# Shaping a helical minibinder against Immunity protein 8

A single tryptophan lies among the strands at this binding site on Immunity protein 8, part of a polymorphic toxin system from an unclassified Microbacterium. Tyrosines and arginines share those strands, and the surrounding loops carry several acidic side chains.

The target sequence, which may be one domain of the protein: MKLDSGVITAELRYIYSTDIDVDTYRSPTPDDDGQWIRLIVGPKDALGEESLDVLVCTSHWLAREIRDNGPRLVRHTLLMPEFDIHTAEAILRREVEKATGETWEDVAQSLVQTGYWEFDSYRP

The starting binder, 92 residues long: LNLKVMYKAVKELTKRVVEKYGGEFTEEDEKNANEYFDYILELVKKMPNASIEELLEETIKQFPEVKDEKLHILAFKFIRSLDFAIKERGLQ

The two are predicted to dock like this:
């Protein structure tokens, strides 16, 4: 099989959170939860990686958030009927790995629709 | 704030950066990374209006070794993570 030399595909390399342990977390309230998840992504078969932040939450959590803190422009959010980090990861992997393009800049531009870019490709 | 989760994430990020640059991740790397993260956490709280560049410059003043490419990238990742948490998520 010959690789398409002009096609770059995004890869979800791993997820983590500073608030929950993604390996062990089980929501105490699966229908009312919201957690910020950081995705580490980069070009498949190449070095380099960048971060995306996505809110994973349920409708009850979002309704409470809006009630308590006011209107929110809802972006970069995975809304689930029940909070399940493993299901969320599978969905996010599928969305990330759909992103393809001729350059990493093109791929990264399409990924902006999925999550908040924390990081340009800053290299010293 | 969940300290165990925070430091687990710091460890994982540090390990990935060290290994990306061909090194072996050590306990000393972890200890140093925790020091950088602790300092940066307080710095971001103290300077809520500082730019990423300003935060990085302040970190380098405290830890001159952060000028080195590997540690520079690590510090940048910590700063971006905390800046996002405070500015977008409203954490204190």

Every structure and binding outcome here is a prediction, with no measured affinity behind it. Each mutant is made from the best design so far and compared with it.

## 1. Y39->F and R89->K

This variant is predicted to bind the target about equally well, so the starting design stays. Neither ring at position 39 makes lasting contact with the target. Lysine at 89 keeps arginine's salt bridge to target D19 and its contact with W36, and adds a hydrogen bond to T18. Either positive side chain seems to serve.

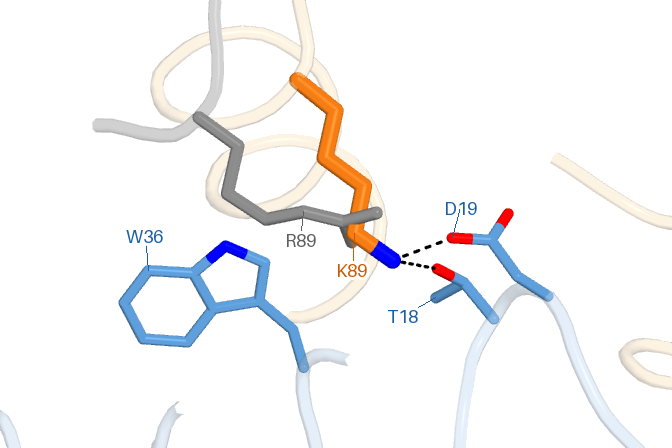
R89->K beside target T18, D19 and W36, with the old side chain gray, the new one orange and target residues blue. The close-ups each come from a single predicted structure, whose polar contacts are dashed; only those that persist from model to model count as bonds in the text.

## 2. V5->S and I73->Y

These swaps are predicted to hurt binding and are dropped. Binder V5 rests against the target loop from T18 to D21, and binder I73 against target P124. The mutant cannot be placed reliably. Serine may offer too little nonpolar surface, or tyrosine too much bulk.

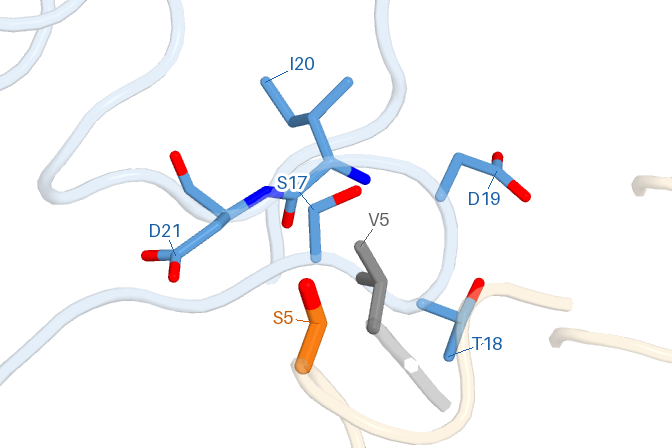
V5->S beside the target stretch from S17 to D21.

## 3. M6->S and F84->S

This mutant is a weaker predicted binder and is set aside. Binder M6 touches target T18, while the F84 ring lies against target W36, D53 and Y116. No dependable complex emerges, plausibly because serines cannot replace two large hydrophobic surfaces.

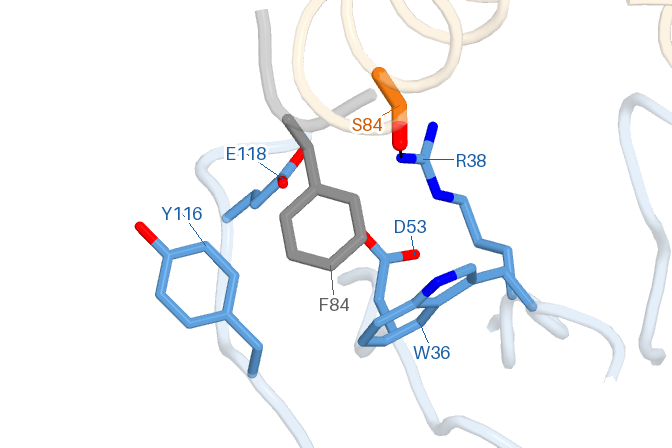
F84->S near target W36, D53 and Y116.

## 4. R16->M, E88->D and R89->F

The variant is predicted to bind worse and is discarded. Binder R16 and R89 form salt bridges with target E49 and D19 respectively, while position 88 has no stable partner. The mutant's placement is uncertain, but neither neutral replacement can form a salt bridge, which may explain the loss.

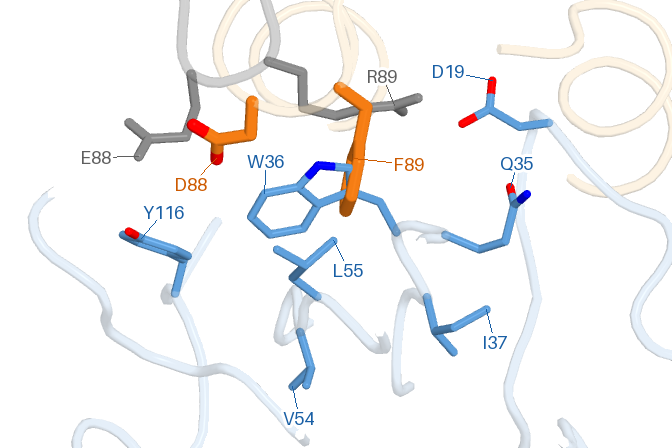
R89->F and E88->D laid onto the earlier design's pose, near target D19, W36 and Y116.

## 5. K20->Q and R80->S

This pair greatly helps predicted binding, and the mutant becomes the best design so far. Position 20 merely trades a glancing contact with target G48 for others with R13 and E49. Binder R80 lay against target E118 and hydrogen-bonded to its backbone. Serine still engages E118 and adds hydrogen bonds to target R38, one through its own backbone.

A small neutral donor and acceptor may suit the space beside R38 better than a second bulky positive charge, although neither swap is tested alone.

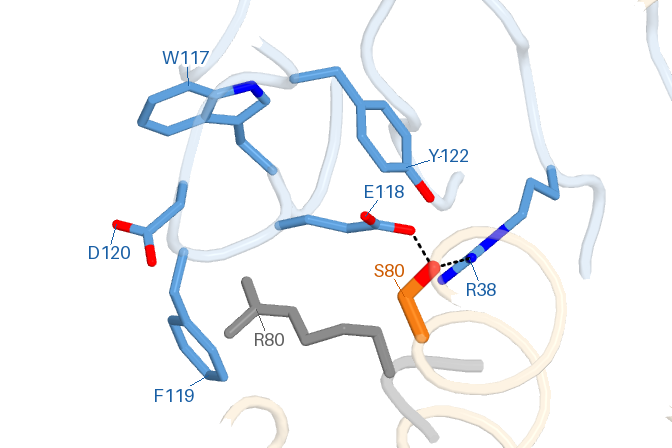
R80->S near target R38 and E118.

## 6. V5->F, S81->V and F84->Y

This mutant is a far weaker predicted binder and is dropped. Binder S81 hydrogen-bonds to target Y16 and touches R38, and valine lacks the hydroxyl for that bond. The other swaps enlarge side chains already against the target. Crowding is possible, but no trustworthy arrangement is available to show it.

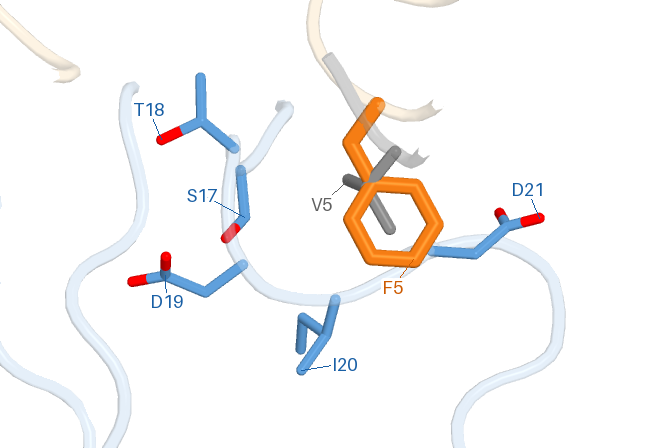
V5->F beside target D19, I20 and D21.

## 7. E12->K and R89->M

The variant is expected to bind much worse and is not kept. Binder E12 lies against target Y14, which lysine only grazes. Methionine at 89 keeps the contact with target W36 but loses the bonds to T18 and D19. Since lysine was tolerated at 89, the position appears to need positive charge as well as length.

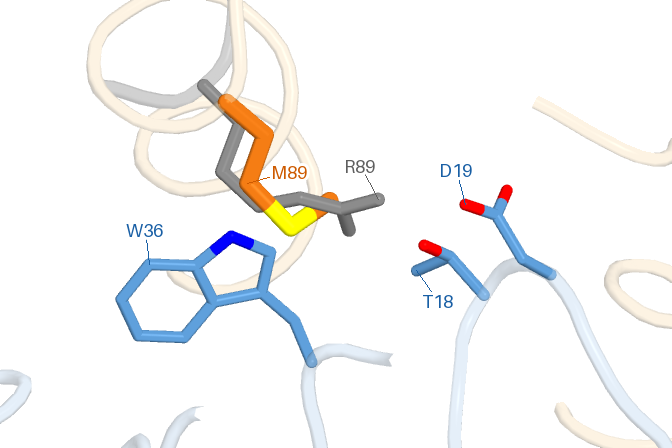
R89->M beside target T18, D19 and W36.

## 8. R16->Y and F84->Q

These swaps badly hurt predicted binding and are discarded. Binder R16 sits close to the like charge of target R13, but also rests on Y14 and pairs with E49. Tyrosine gives up that charge pairing, and glutamine removes the ring beside target W36. Either could matter, as the complex is too uncertain to interpret.

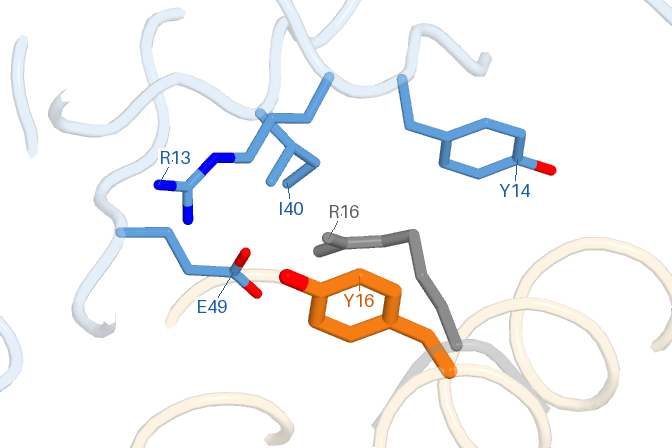
R16->Y laid onto the earlier design's pose, near target R13, Y14 and E49.

## 9. R16->K and S81->G

This mutant is a much weaker predicted binder and is set aside. Lysine at 16 still touches target Y14 but loses the E49 salt bridge, so arginine's reach and shape may count alongside its charge. Glycine at 81 loses the hydrogen bond to target Y16 and only brushes R38. The backbone bond from binder S80 to R38 also disappears.

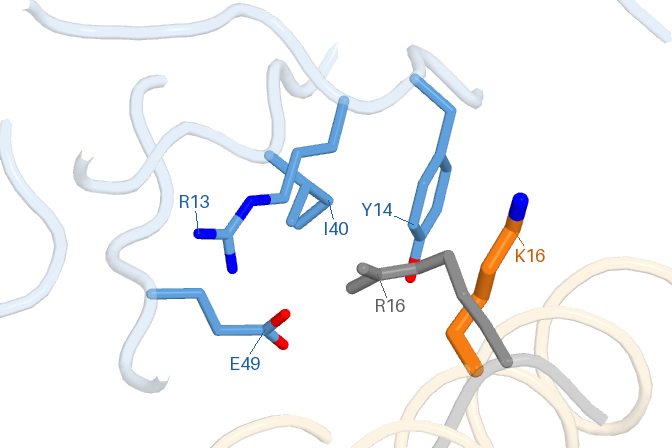
R16->K near target R13, Y14 and E49.

## 10. V5->H and E69->N

The variant is predicted to bind far worse and is dropped. Histidine at 5 gains hydrogen bonds to the backbone of target S17 and I20, while position 69 loses its contact with target P124. The binder shifts, and its L1 and N2 lose their backbone bonds to target D19 and T18. New hydrogen bonds may not repay the loss of existing ones.

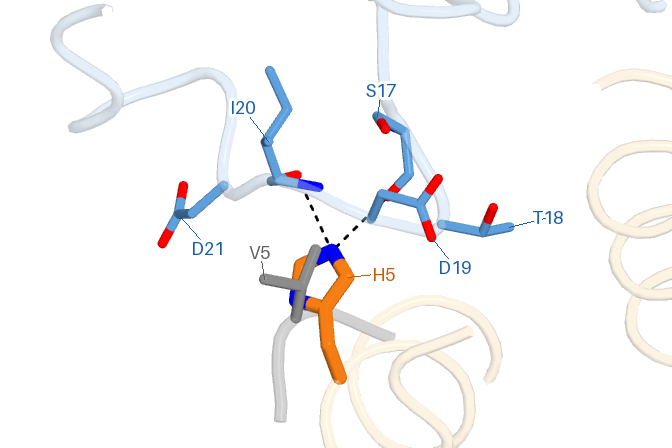
V5->H beside target S17, T18, I20 and D21.

## 11. M6->N, R16->K and F84->M

These swaps sharply hurt predicted binding and are not kept. Binder M6 lies against target Y16 and T18, and asparagine is shorter and more polar. Position 16 again loses its arginine, and 84 trades a flat ring for a flexible chain. With no credible placement, the three effects cannot be separated.

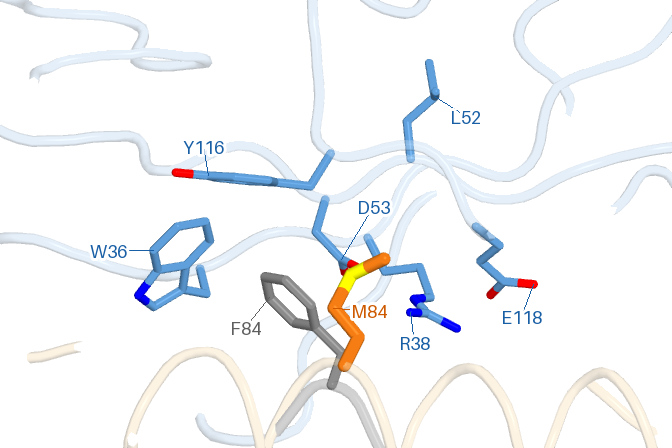
F84->M laid onto the earlier design's pose, near target W36, D53 and Y116.

## 12. N2->S and L91->Q

This mutant is a far weaker predicted binder and is discarded. Binder N2 touches target D19 and makes a backbone-to-backbone hydrogen bond with T18, while binder L91 only skims both. The mutant finds no reliable position. Serine could make the same backbone bond, so the contacts do not readily explain this.

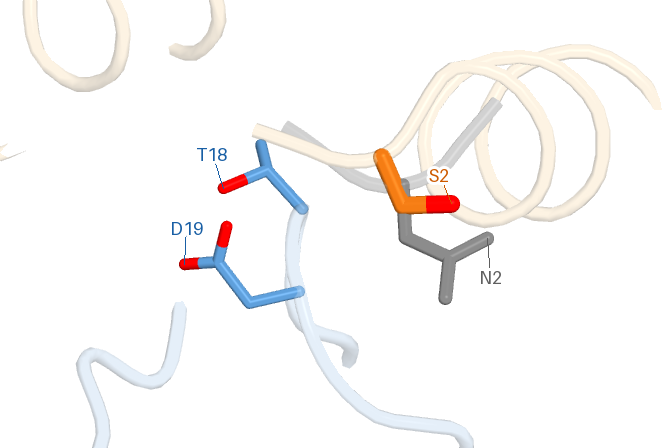
N2->S laid onto the earlier design's pose, beside target T18 and D19.

## 13. L1->N, K8->N and E69->V

The variant is expected to bind much worse and is set aside. Binder L1 bonds through its backbone to target D19, E69 touches target P124, and K8 forms salt bridges with target D21 and D23. The new arrangement is unclear, but removing the charge that faces two aspartates is a plausible cost.

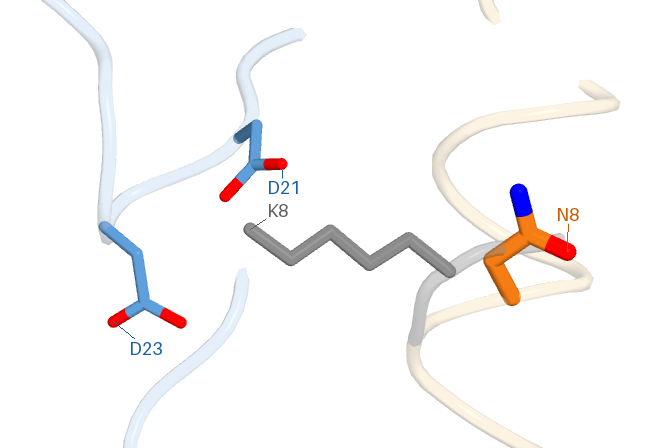
K8->N near target D21 and D23.

## 14. E27->D, I52->H and H72->R

This combination helps predicted binding, and all three swaps are carried forward. Positions 27 and 72 have no lasting target contact immediately before or after. Histidine at 52 reaches target F119, which isoleucine did not. That ring contact may contribute, though no mutant isolates it.

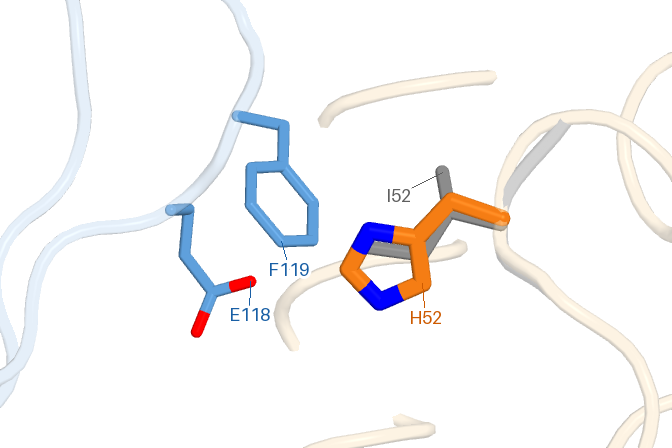
I52->H near target E118 and F119.

## 15. A9->K and F84->P

This mutant is a much weaker predicted binder and is dropped. Lysine at 9 touches target Y16, as alanine did. Proline at 84 loses the contacts with target W36, D53 and Y116, and may distort the binder's fourth helix. The binder shifts, bringing its E12 off target Y14 and near the like charge of D23.

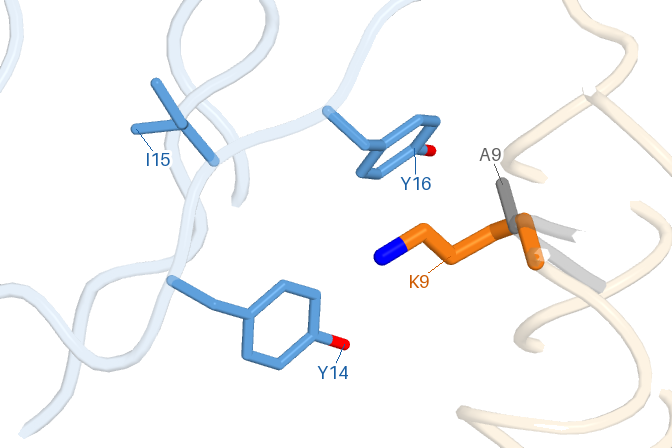
A9->K beside target Y14, I15 and Y16.

## 16. N2->F and K8->R

The variant is predicted to bind far worse and is not kept. Phenylalanine brings a large nonpolar ring to the position beside target D19. Arginine preserves the charge facing target D21 and D23 but changes its geometry. The modelled complex is unreliable, so the cause remains open.

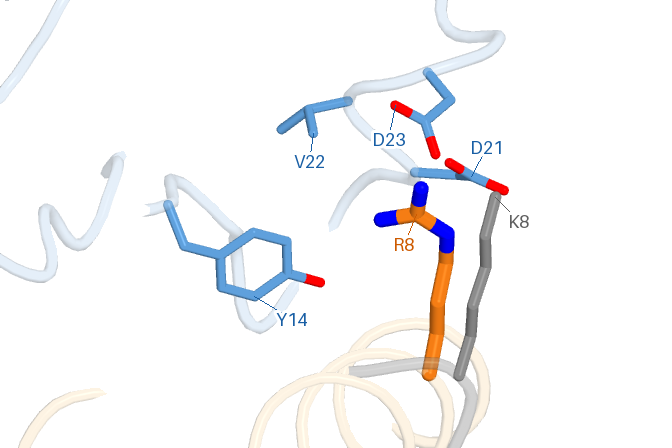
K8->R laid onto the earlier design's pose, near target D21 and D23.

## 17. K87->H and E88->R

These swaps help predicted binding and are kept. Neither position holds a lasting contact with the target, before or after, so contacts do not explain the gain. A slightly more positive binder might complement the acidic site, but that is conjecture.

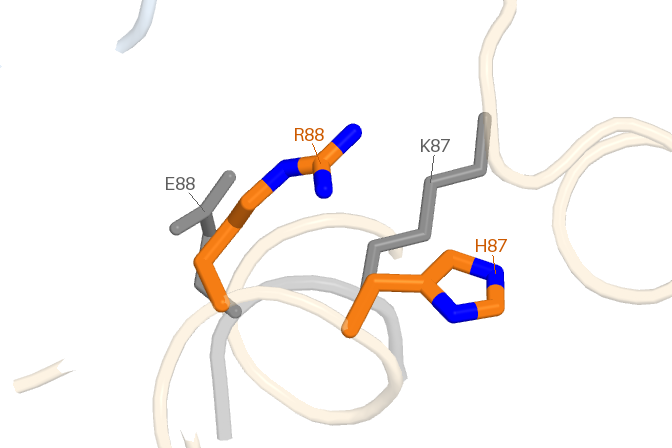
K87->H and E88->R, with no target residue close enough to be drawn.

## What the predictions favor

Mutant 17 is the overall best. It carries K20->Q, E27->D, I52->H, H72->R, R80->S, K87->H and E88->R, and is predicted to bind far better than the start, with a confidently modelled interface.

Its sequence: LNLKVMYKAVKELTKRVVEQYGGEFTDEDEKNANEYFDYILELVKKMPNASHEELLEETIKQFPEVKDEKLRILAFKFISSLDFAIHRRGLQ

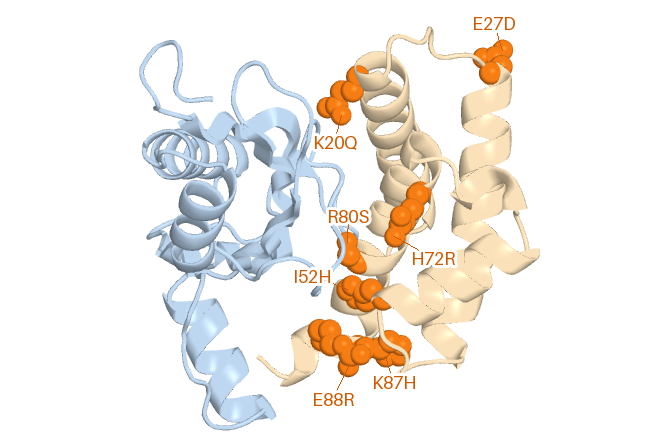
The final complex, target pale blue and binder pale orange, with side chains that differ from the start as orange spheres.

The binder's first and fourth helices carry most of the interface. Because every mutant combines swaps, the preferences at single positions are inferences.

Along the target's acidic loop, the predictions favor backbone hydrogen bonds from binder L1 and N2, a compact valine at 5, lysine at 8 facing D21 and D23, and arginine or lysine at 89 facing D19. Binder M6, A9 and L13 supply nonpolar surface for target Y16. Arginine is preferred at 16, against target Y14. In the final model it bonds to the backbone of target R13, while binder Q20 and K77 engage E49.

Beside target R38, the predictions favor small hydroxyl side chains at 80 and 81. They also favor phenylalanine at 84, against target W36, D53 and Y116, since every mutant replacing it fares worse. Binder I73 and F76 cover target P124 and Y122.

The changes to avoid are those that remove the positive charges at 8, 16 or 89, put a ring at 5, take the hydroxyl from 81, or disturb the binder's N-terminal hold on target T18 and D19.